The target was Ragulator complex protein LAMTOR3-B, from Glomeromycetes.

Target sequence: MGEELQTYFNKLLTRIDGLKAVTVTDGDGVILIKSVSNDVSPRVLEPALSTTFSVVSDQASKLGLKKNKSIVSLFGLFQIVQFNHTPLITTLVADSGSNTGVLLDLGNELKEVTDIIASALSERQVIV

Starting minibinder sequence: SDLERLIRLLAGMIYEFEDDLTPENLEIVDPRVRYDPKTNSYTITLTVTKDGIESDVSFIFPFD

A model of the two together, with the target as the first chain:
């Protein structure tokens, strides 16, 4: 399970042009799984990336739109695509030249995977 | 307003992830909101000034 999951995320970086990092965290930004290229800042692993997304996403949902499910952030040299995969948060970090539409489309594929992770965590916490 | 609050949070996000920017040297000029029918999304663009040099940072909120 964990080795197969890690291999899947590692291959994502190879399969998707310009993708440099993928993380899955809980709502507090605790990393559950990651795959990170050598040429990306370790700041992509900081909890603030996920906690800030959560706050911004909640505020965006108040604008009379449907519940916000994703945000794309376009900076000069890189882009960040993040998904509400409740109860988890999925973050993609890619080169600014990477295809944003392809990154957004990954959200549906990744949701299936993050549901498996969330279910596994829930089962481990059932006995209190 | 809810939009003004969102824009302030986005400015904070820029500060968090663009090194050389702090609230004191972050200037938000002409925040812009537009709808893109090709992607069915709203885009908020903020102009950020650092040392007299302007650049744009954009945030896209897709509809489902």
């Amino acid at each position: 399970m964990g080795e197969e999951l890690q291999t899947y995320f590692n291959k994502l970086l190879t399969r998707i042009d310009g993708l440099k990092a993928v993380t899955v965290t809980d709502g507090d930004g605790v990393i559950l799984i990651k795959s990170v290229s050598n040429d990306v800042s370790p700041r992509v692993l900081e909890p603030a990336l996920s906690t800030t997304f959560s706050v911004v996403s909640d505020q965006a949902s108040k604008l009379g739109l449907k519940k916000n499910k994703s945000i794309v952030s376009l900076f000069g040299l890189f882009q960040i695509v993040q998904f509400n995969h409740t109860p988890l948060i999925t973050t993609l970090v890619a080169d600014s030249g990477s295809n944003t539409g392809v990154l957004l489309d990954l959200g549906n594929e990744l949701k299936e995977v993050t549901d498996i992770i969330a279910s596994a965590l829930s089962e481990r916490q059932v006995i209190v | 307003s809810d939009l003004e609050r969102l824009i302030r949070l986005l400015a904070g996000m820029i500060y968090e992830f663009e090194d050389d920017l702090t609230p004191e040297n972050l200037e938000i000029v002409d925040p812009r909101v537009r709808y893109d029918p090709k992607t069915n999304s709203y885009t908020i663009t903020l102009t950020v000034t650092k040392d007299g040099i302007e650049s744009d940072v954009s945030f896209i909120f897709p509809f489902d």

Every structure and every effect on binding described here was predicted by computer rather than measured.

The first mutant carried L6H. In the starting design, L6 of the binder's first helix rested against Q59 and A60 on a target helix. The predicted interface for L6H was likely worse than that of the start, and leucine was retained. The binder shifted on the target, leaving histidine against target V55 and breaking a hydrogen bond from the backbone of binder D2 to target Q59. A polar ring was probably a poor substitute for an aliphatic side chain here.

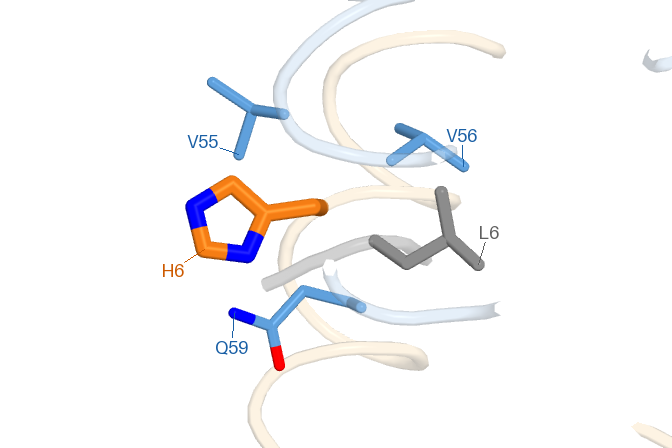
L6H near target V55, V56 and Q59, with the old binder laid onto the new pose, the old side chain gray, the new one orange and target residues blue. Here and below, any dashes link polar atoms that lie close in one sampled model; only those that persist from model to model count as bonds in the text.

D19P replaced a binder loop aspartate that only grazed target R43. Predicted affinity, with the starting design as reference, was maintained, and the mutation was not kept. Proline lay against R43, but the closer contact brought no evident benefit.

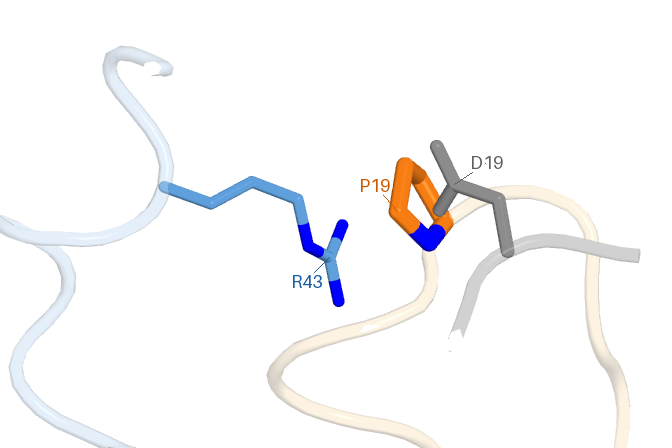
D19P beside target R43.

F61E altered the binder's fourth strand, where F61 touched V56 and A60 on the target helix and I71 on a target strand. All told, this mutant was predicted to bind far more weakly, and it was discarded. Of the three partners, glutamate kept only I71. The phenyl ring probably filled a hydrophobic space between helix and strand, where a carboxylate would pack poorly and be costly to bury.

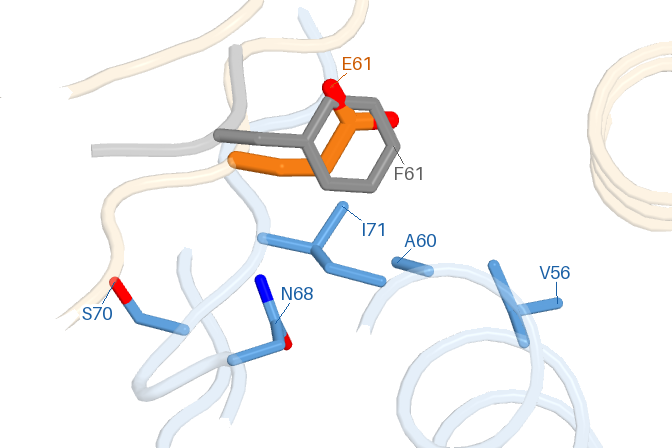
F61E among target V56, A60, N68, S70 and I71.

S58K lay on the same strand, where serine touched target L74 and shared a main-chain hydrogen bond with it. The modelled interface was likely equal to that of the start, which remained the best design so far. Lysine preserved both interactions, as might be expected where strands pair through their backbones.

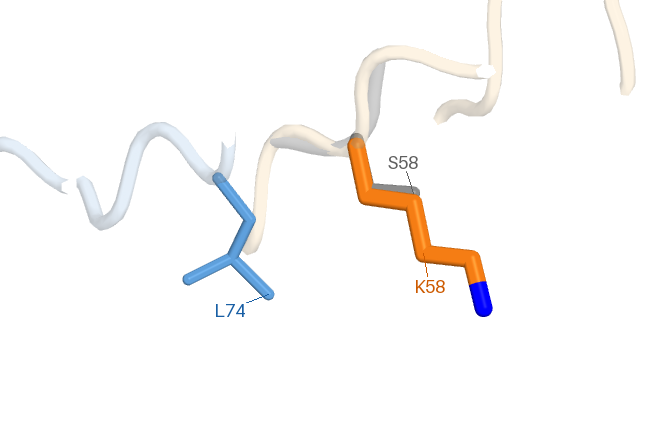
S58K next to target L74.

S58T+P62I changed two residues of that strand: S58, paired with target L74, and P62, which only brushed target S70 and L104. Predicted affinity increased, and the double mutant became the best design so far. T58 behaved as serine had. I62 made main-chain hydrogen bonds with target K69 and S70, bonded through its backbone to target N68, and touched target L104. Proline lacks an amide hydrogen and fits poorly in a regular strand, so its replacement plausibly extended the pairing, although neither mutation was tested alone.

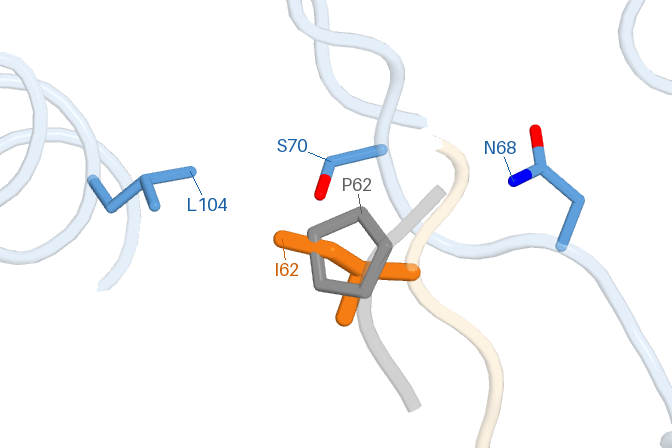
P62I with target N68, S70 and L104.

M13V+E16H returned to the binder's first helix. M13 lay against target T52 and V56, while E16 touched target A48, bonded through its backbone to target R43 and sat near the like charge of target E46. Overall, the mutant was predicted to bind no differently from the best design so far and was set aside. Valine scarcely reached the target, histidine kept the R43 and A48 contacts, and binder F17 lost several partners. Either these changes mattered little, or relief of charge repulsion offset the lost packing.

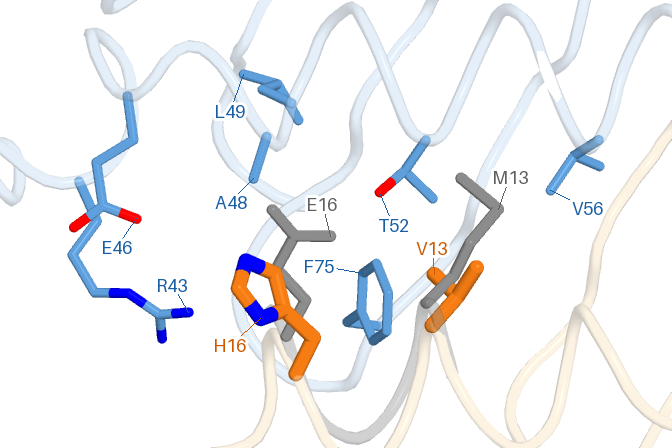
M13V+E16H with target R43, E46, A48, L49, T52, V56 and F75.

F17D+T58E introduced two acids. On the binder helix, F17 nestled among target L49, F75, F78 and I80, while T58 paired with target L74. The predicted interface was likely worse than that of the best design so far, and both mutations were dropped. D17 left the hydrophobic cluster and only skimmed target R43, whereas E58 preserved the strand pairing. Loss of the aromatic packing was the likelier cause, though an effect of the charge at position 58 could not be excluded.

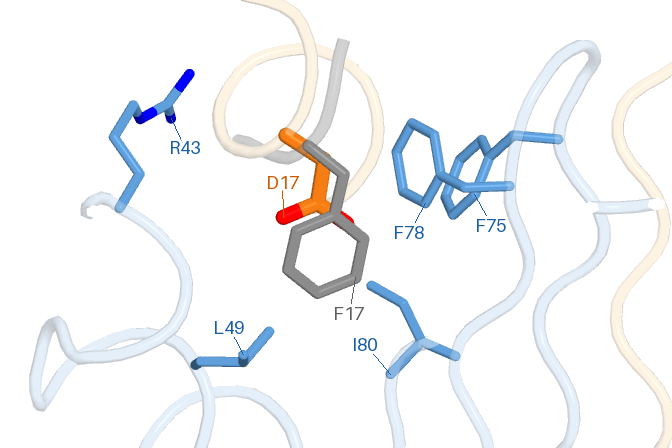
F17D with target R43, L49, F75, F78 and I80.

F59Y added a hydroxyl to a ring on the binder's fourth strand that lay against target S73. Computed affinity decreased relative to the best design so far, so phenylalanine stayed. Tyrosine still touched S73, and the contacts offered no clear explanation. The hydroxyl may have been hard to accommodate without a hydrogen-bonding partner.

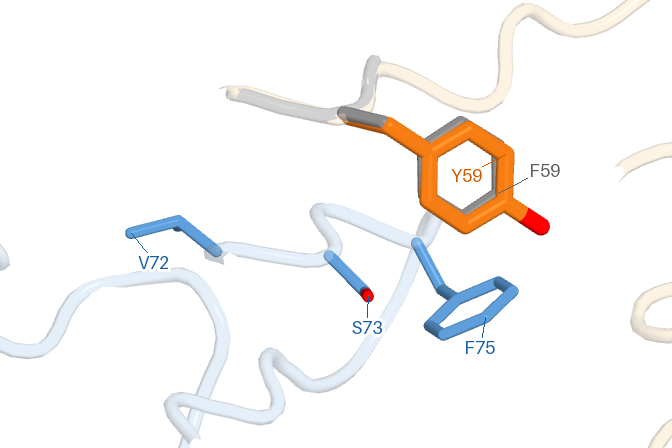
F59Y near target V72, S73 and F75.

D19P was tried again, now in the S58T+P62I background, where binder D19 formed a salt bridge with target R43. On balance, the mutant was expected to bind no differently and was not kept. Proline exchanged the ion pair for packing against R43, suggesting that this loop did not depend on the charge.

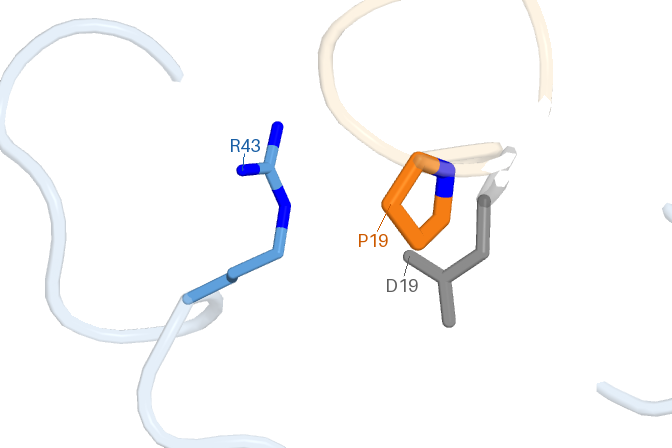
D19P and target R43.

R5A shortened a binder helix residue that leaned on target Q59. The predicted interface was likely on a par with that of the best design so far, which stood unchanged. Alanine still reached Q59, so the long, charged end of arginine apparently contributed little.

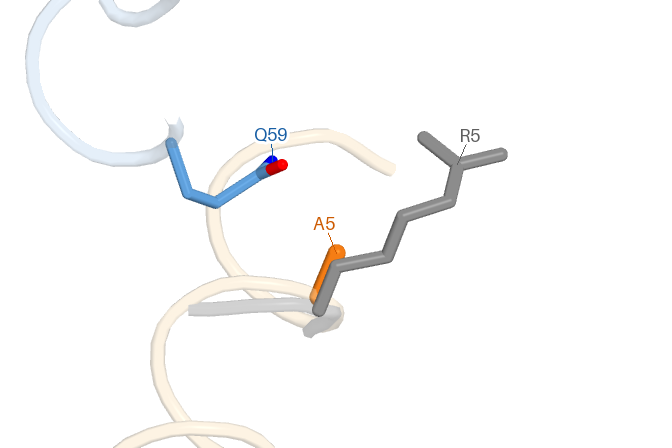
R5A beside target Q59.

V57R replaced a valine on the binder's fourth strand that contacted target F75. Predicted affinity rose above that of the best design so far, and V57R was carried forward with S58T+P62I. Arginine kept the F75 contact, binder E18 gained a hydrogen bond to the backbone of target G76, and binder E16 no longer sat close to target E46. Arginine can lie along an aromatic ring while keeping its charge solvated, and the benefit may have come partly from these adjustments elsewhere.

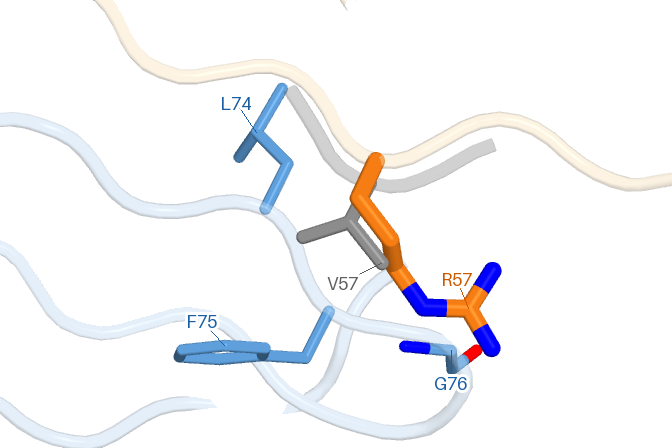
V57R with target L74, F75 and G76.

E16K reversed the charge of a binder helix residue whose remaining contact was a hydrogen bond from its backbone to target R43. All told, the mutant was predicted to bind no differently from the new best design so far and was not adopted. Lysine kept the bond, which required no particular side chain.

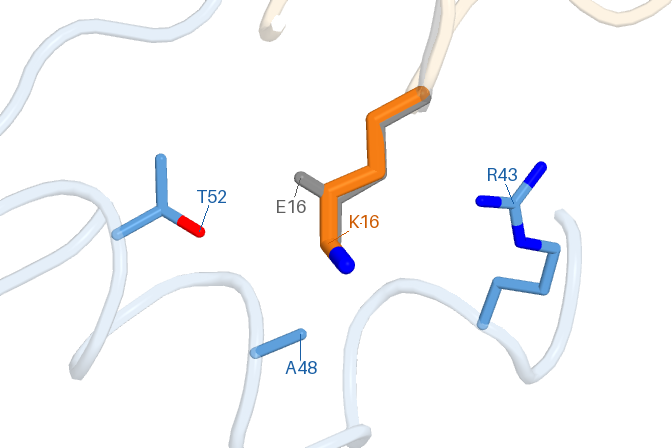
E16K near target R43, A48 and T52.

E16Q placed a neutral amide at the same position, where the backbone bonded to target R43. Its modelled interface likely matched that of the best design so far, and glutamate stayed. The bond again persisted. With acidic, basic and neutral residues performing alike, charge seemed unimportant here.

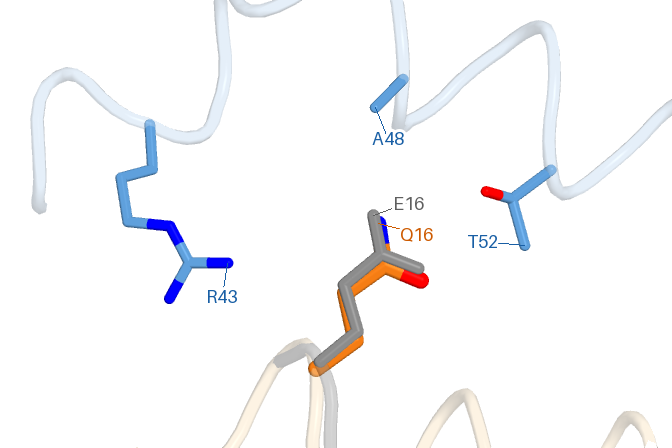
E16Q near target R43, A48 and T52.

D2H+T58H put histidine into both helix and strand. Binder D2 touched target K62 and bonded through its backbone to target Q59, while T58 paired with target L74. Predicted affinity held at the level of the best design so far, and neither mutation was kept. Both histidines reproduced the old contacts, probably because the hydrogen bonds at both sites came from the binder's main chain.

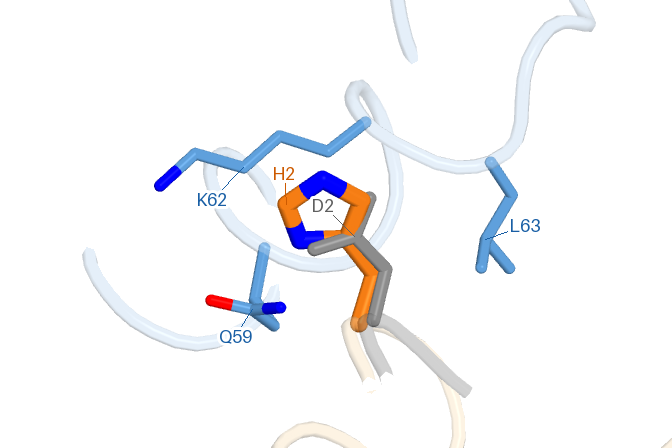
D2H with target Q59, K62 and L63.

L3S replaced a binder helix leucine that by now made only glancing contact with target L63. Overall, the mutant was expected to bind about as well as the best design so far and was set aside. Serine was just as marginal a partner for L63, suggesting that there had been little packing to lose.

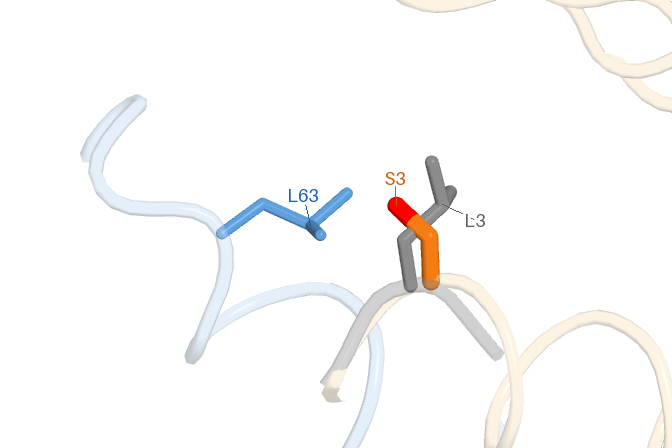
L3S beside target L63.

L6F+E18V combined helix and loop mutations. Binder L6 rested on target Q59 and A60, while E18 touched target F75 and bonded to the backbone of target G76. The predicted interface was likely far worse than that of the best design so far, and the pair was rejected. F6 reached target V56 and L63 as well, but binder D2 and R5 lost their hold on the target helix. V18 kept the F75 contact without the G76 bond. Crowding by the larger ring, the missing hydrogen bond or both could have been responsible.

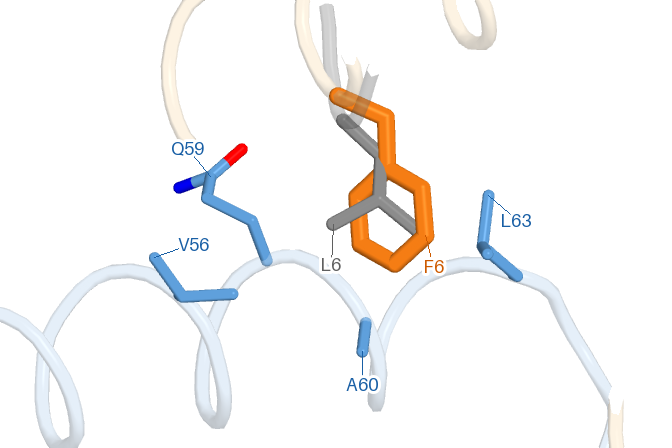
L6F among target V56, Q59, A60 and L63.

L6V put a smaller aliphatic residue in place of the binder leucine lying on target Q59 and A60. Computed affinity was maintained relative to the best design so far, which kept its leucine. Valine held both contacts. Together with the histidine and phenylalanine mutants, this suggested a site suited to compact nonpolar side chains.

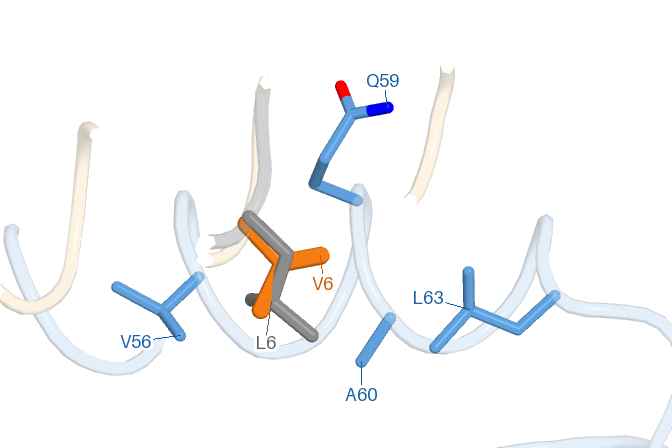
L6V among target V56, Q59, A60 and L63.

D2H was then made alone, replacing the binder aspartate that contacted target Q59 and K62. This mutant was predicted to bind no differently from the best design so far and was not retained. Histidine preserved both contacts. The result implied that the earlier D2H+T58H mutant had not concealed two opposing effects.

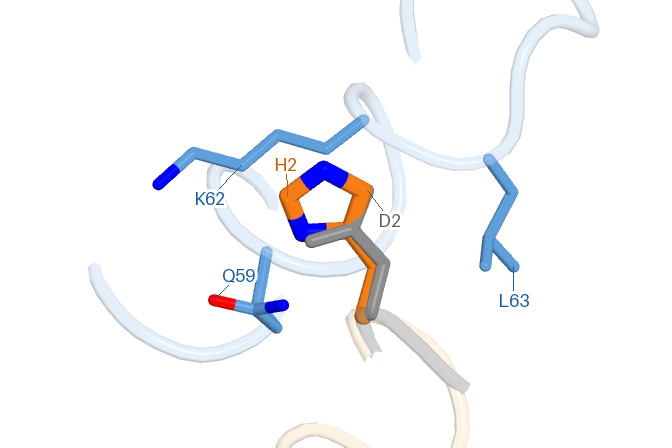
D2H near target Q59, K62 and L63.

L26A trimmed a binder loop residue that had no consistent contact with the target. The predicted interface was likely better than that of the best design so far, and the mutation was kept. Alanine likewise made no lasting contact, although binder R57 now also touched target G76. An indirect effect on the binder's shape was possible, but the contacts did not establish a cause.

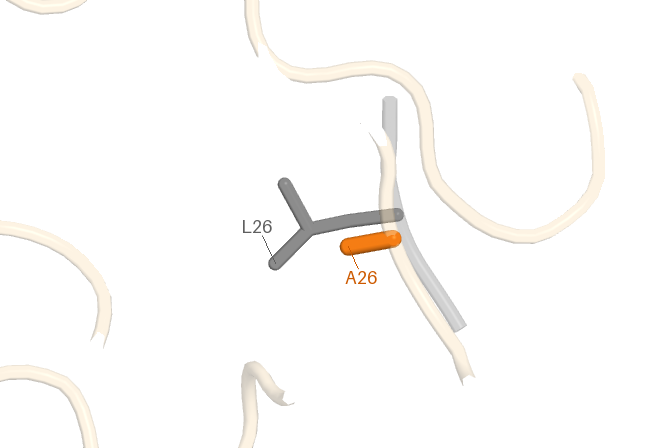
L26A, with no target residue close enough to be drawn.

The best design overall was L26A+V57R+S58T+P62I. Its interface was modelled with confidence, and its predicted binding was far better than that of the start.

Final sequence: SDLERLIRLLAGMIYEFEDDLTPENAEIVDPRVRYDPKTNSYTITLTVTKDGIESDRTFIFIFD

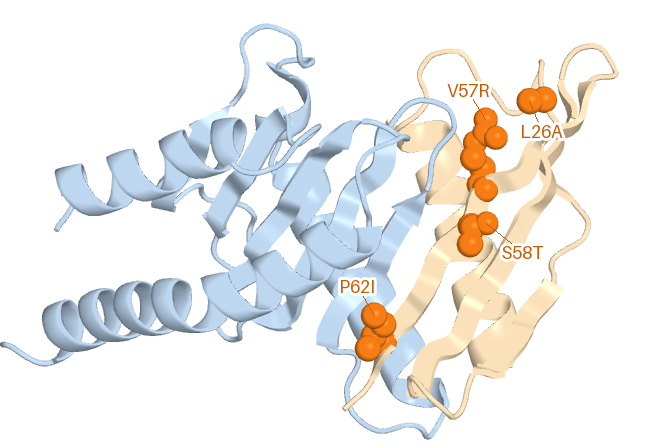
The whole final complex, with the target pale blue, the binder pale orange and the side chains that differ from the start as orange spheres.

Against this target, the predictions favored a binder strand paired backbone to backbone along target K67 to L74, with no proline at binder position 62. On that strand, they favored a large hydrophobic residue such as F61 against target V56, A60 and I71, phenylalanine over tyrosine at position 59, and arginine over valine at position 57, beside target F75. On the binder helix, they favored leucine or valine at position 6. Evidence from double mutants also supported keeping binder F17 against target L49 and F75, and binder E18 within hydrogen-bonding reach of target G76. Away from the interface, alanine was preferred to leucine at binder position 26.

Binder positions 2, 3, 5, 16, 19 and 58 tolerated substitution and appeared to leave room for other design needs. The changes to avoid, according to the predictions, were an acid at position 61, a hydroxyl on the ring at position 59, histidine and possibly other rings at position 6, and probably an acid in place of F17.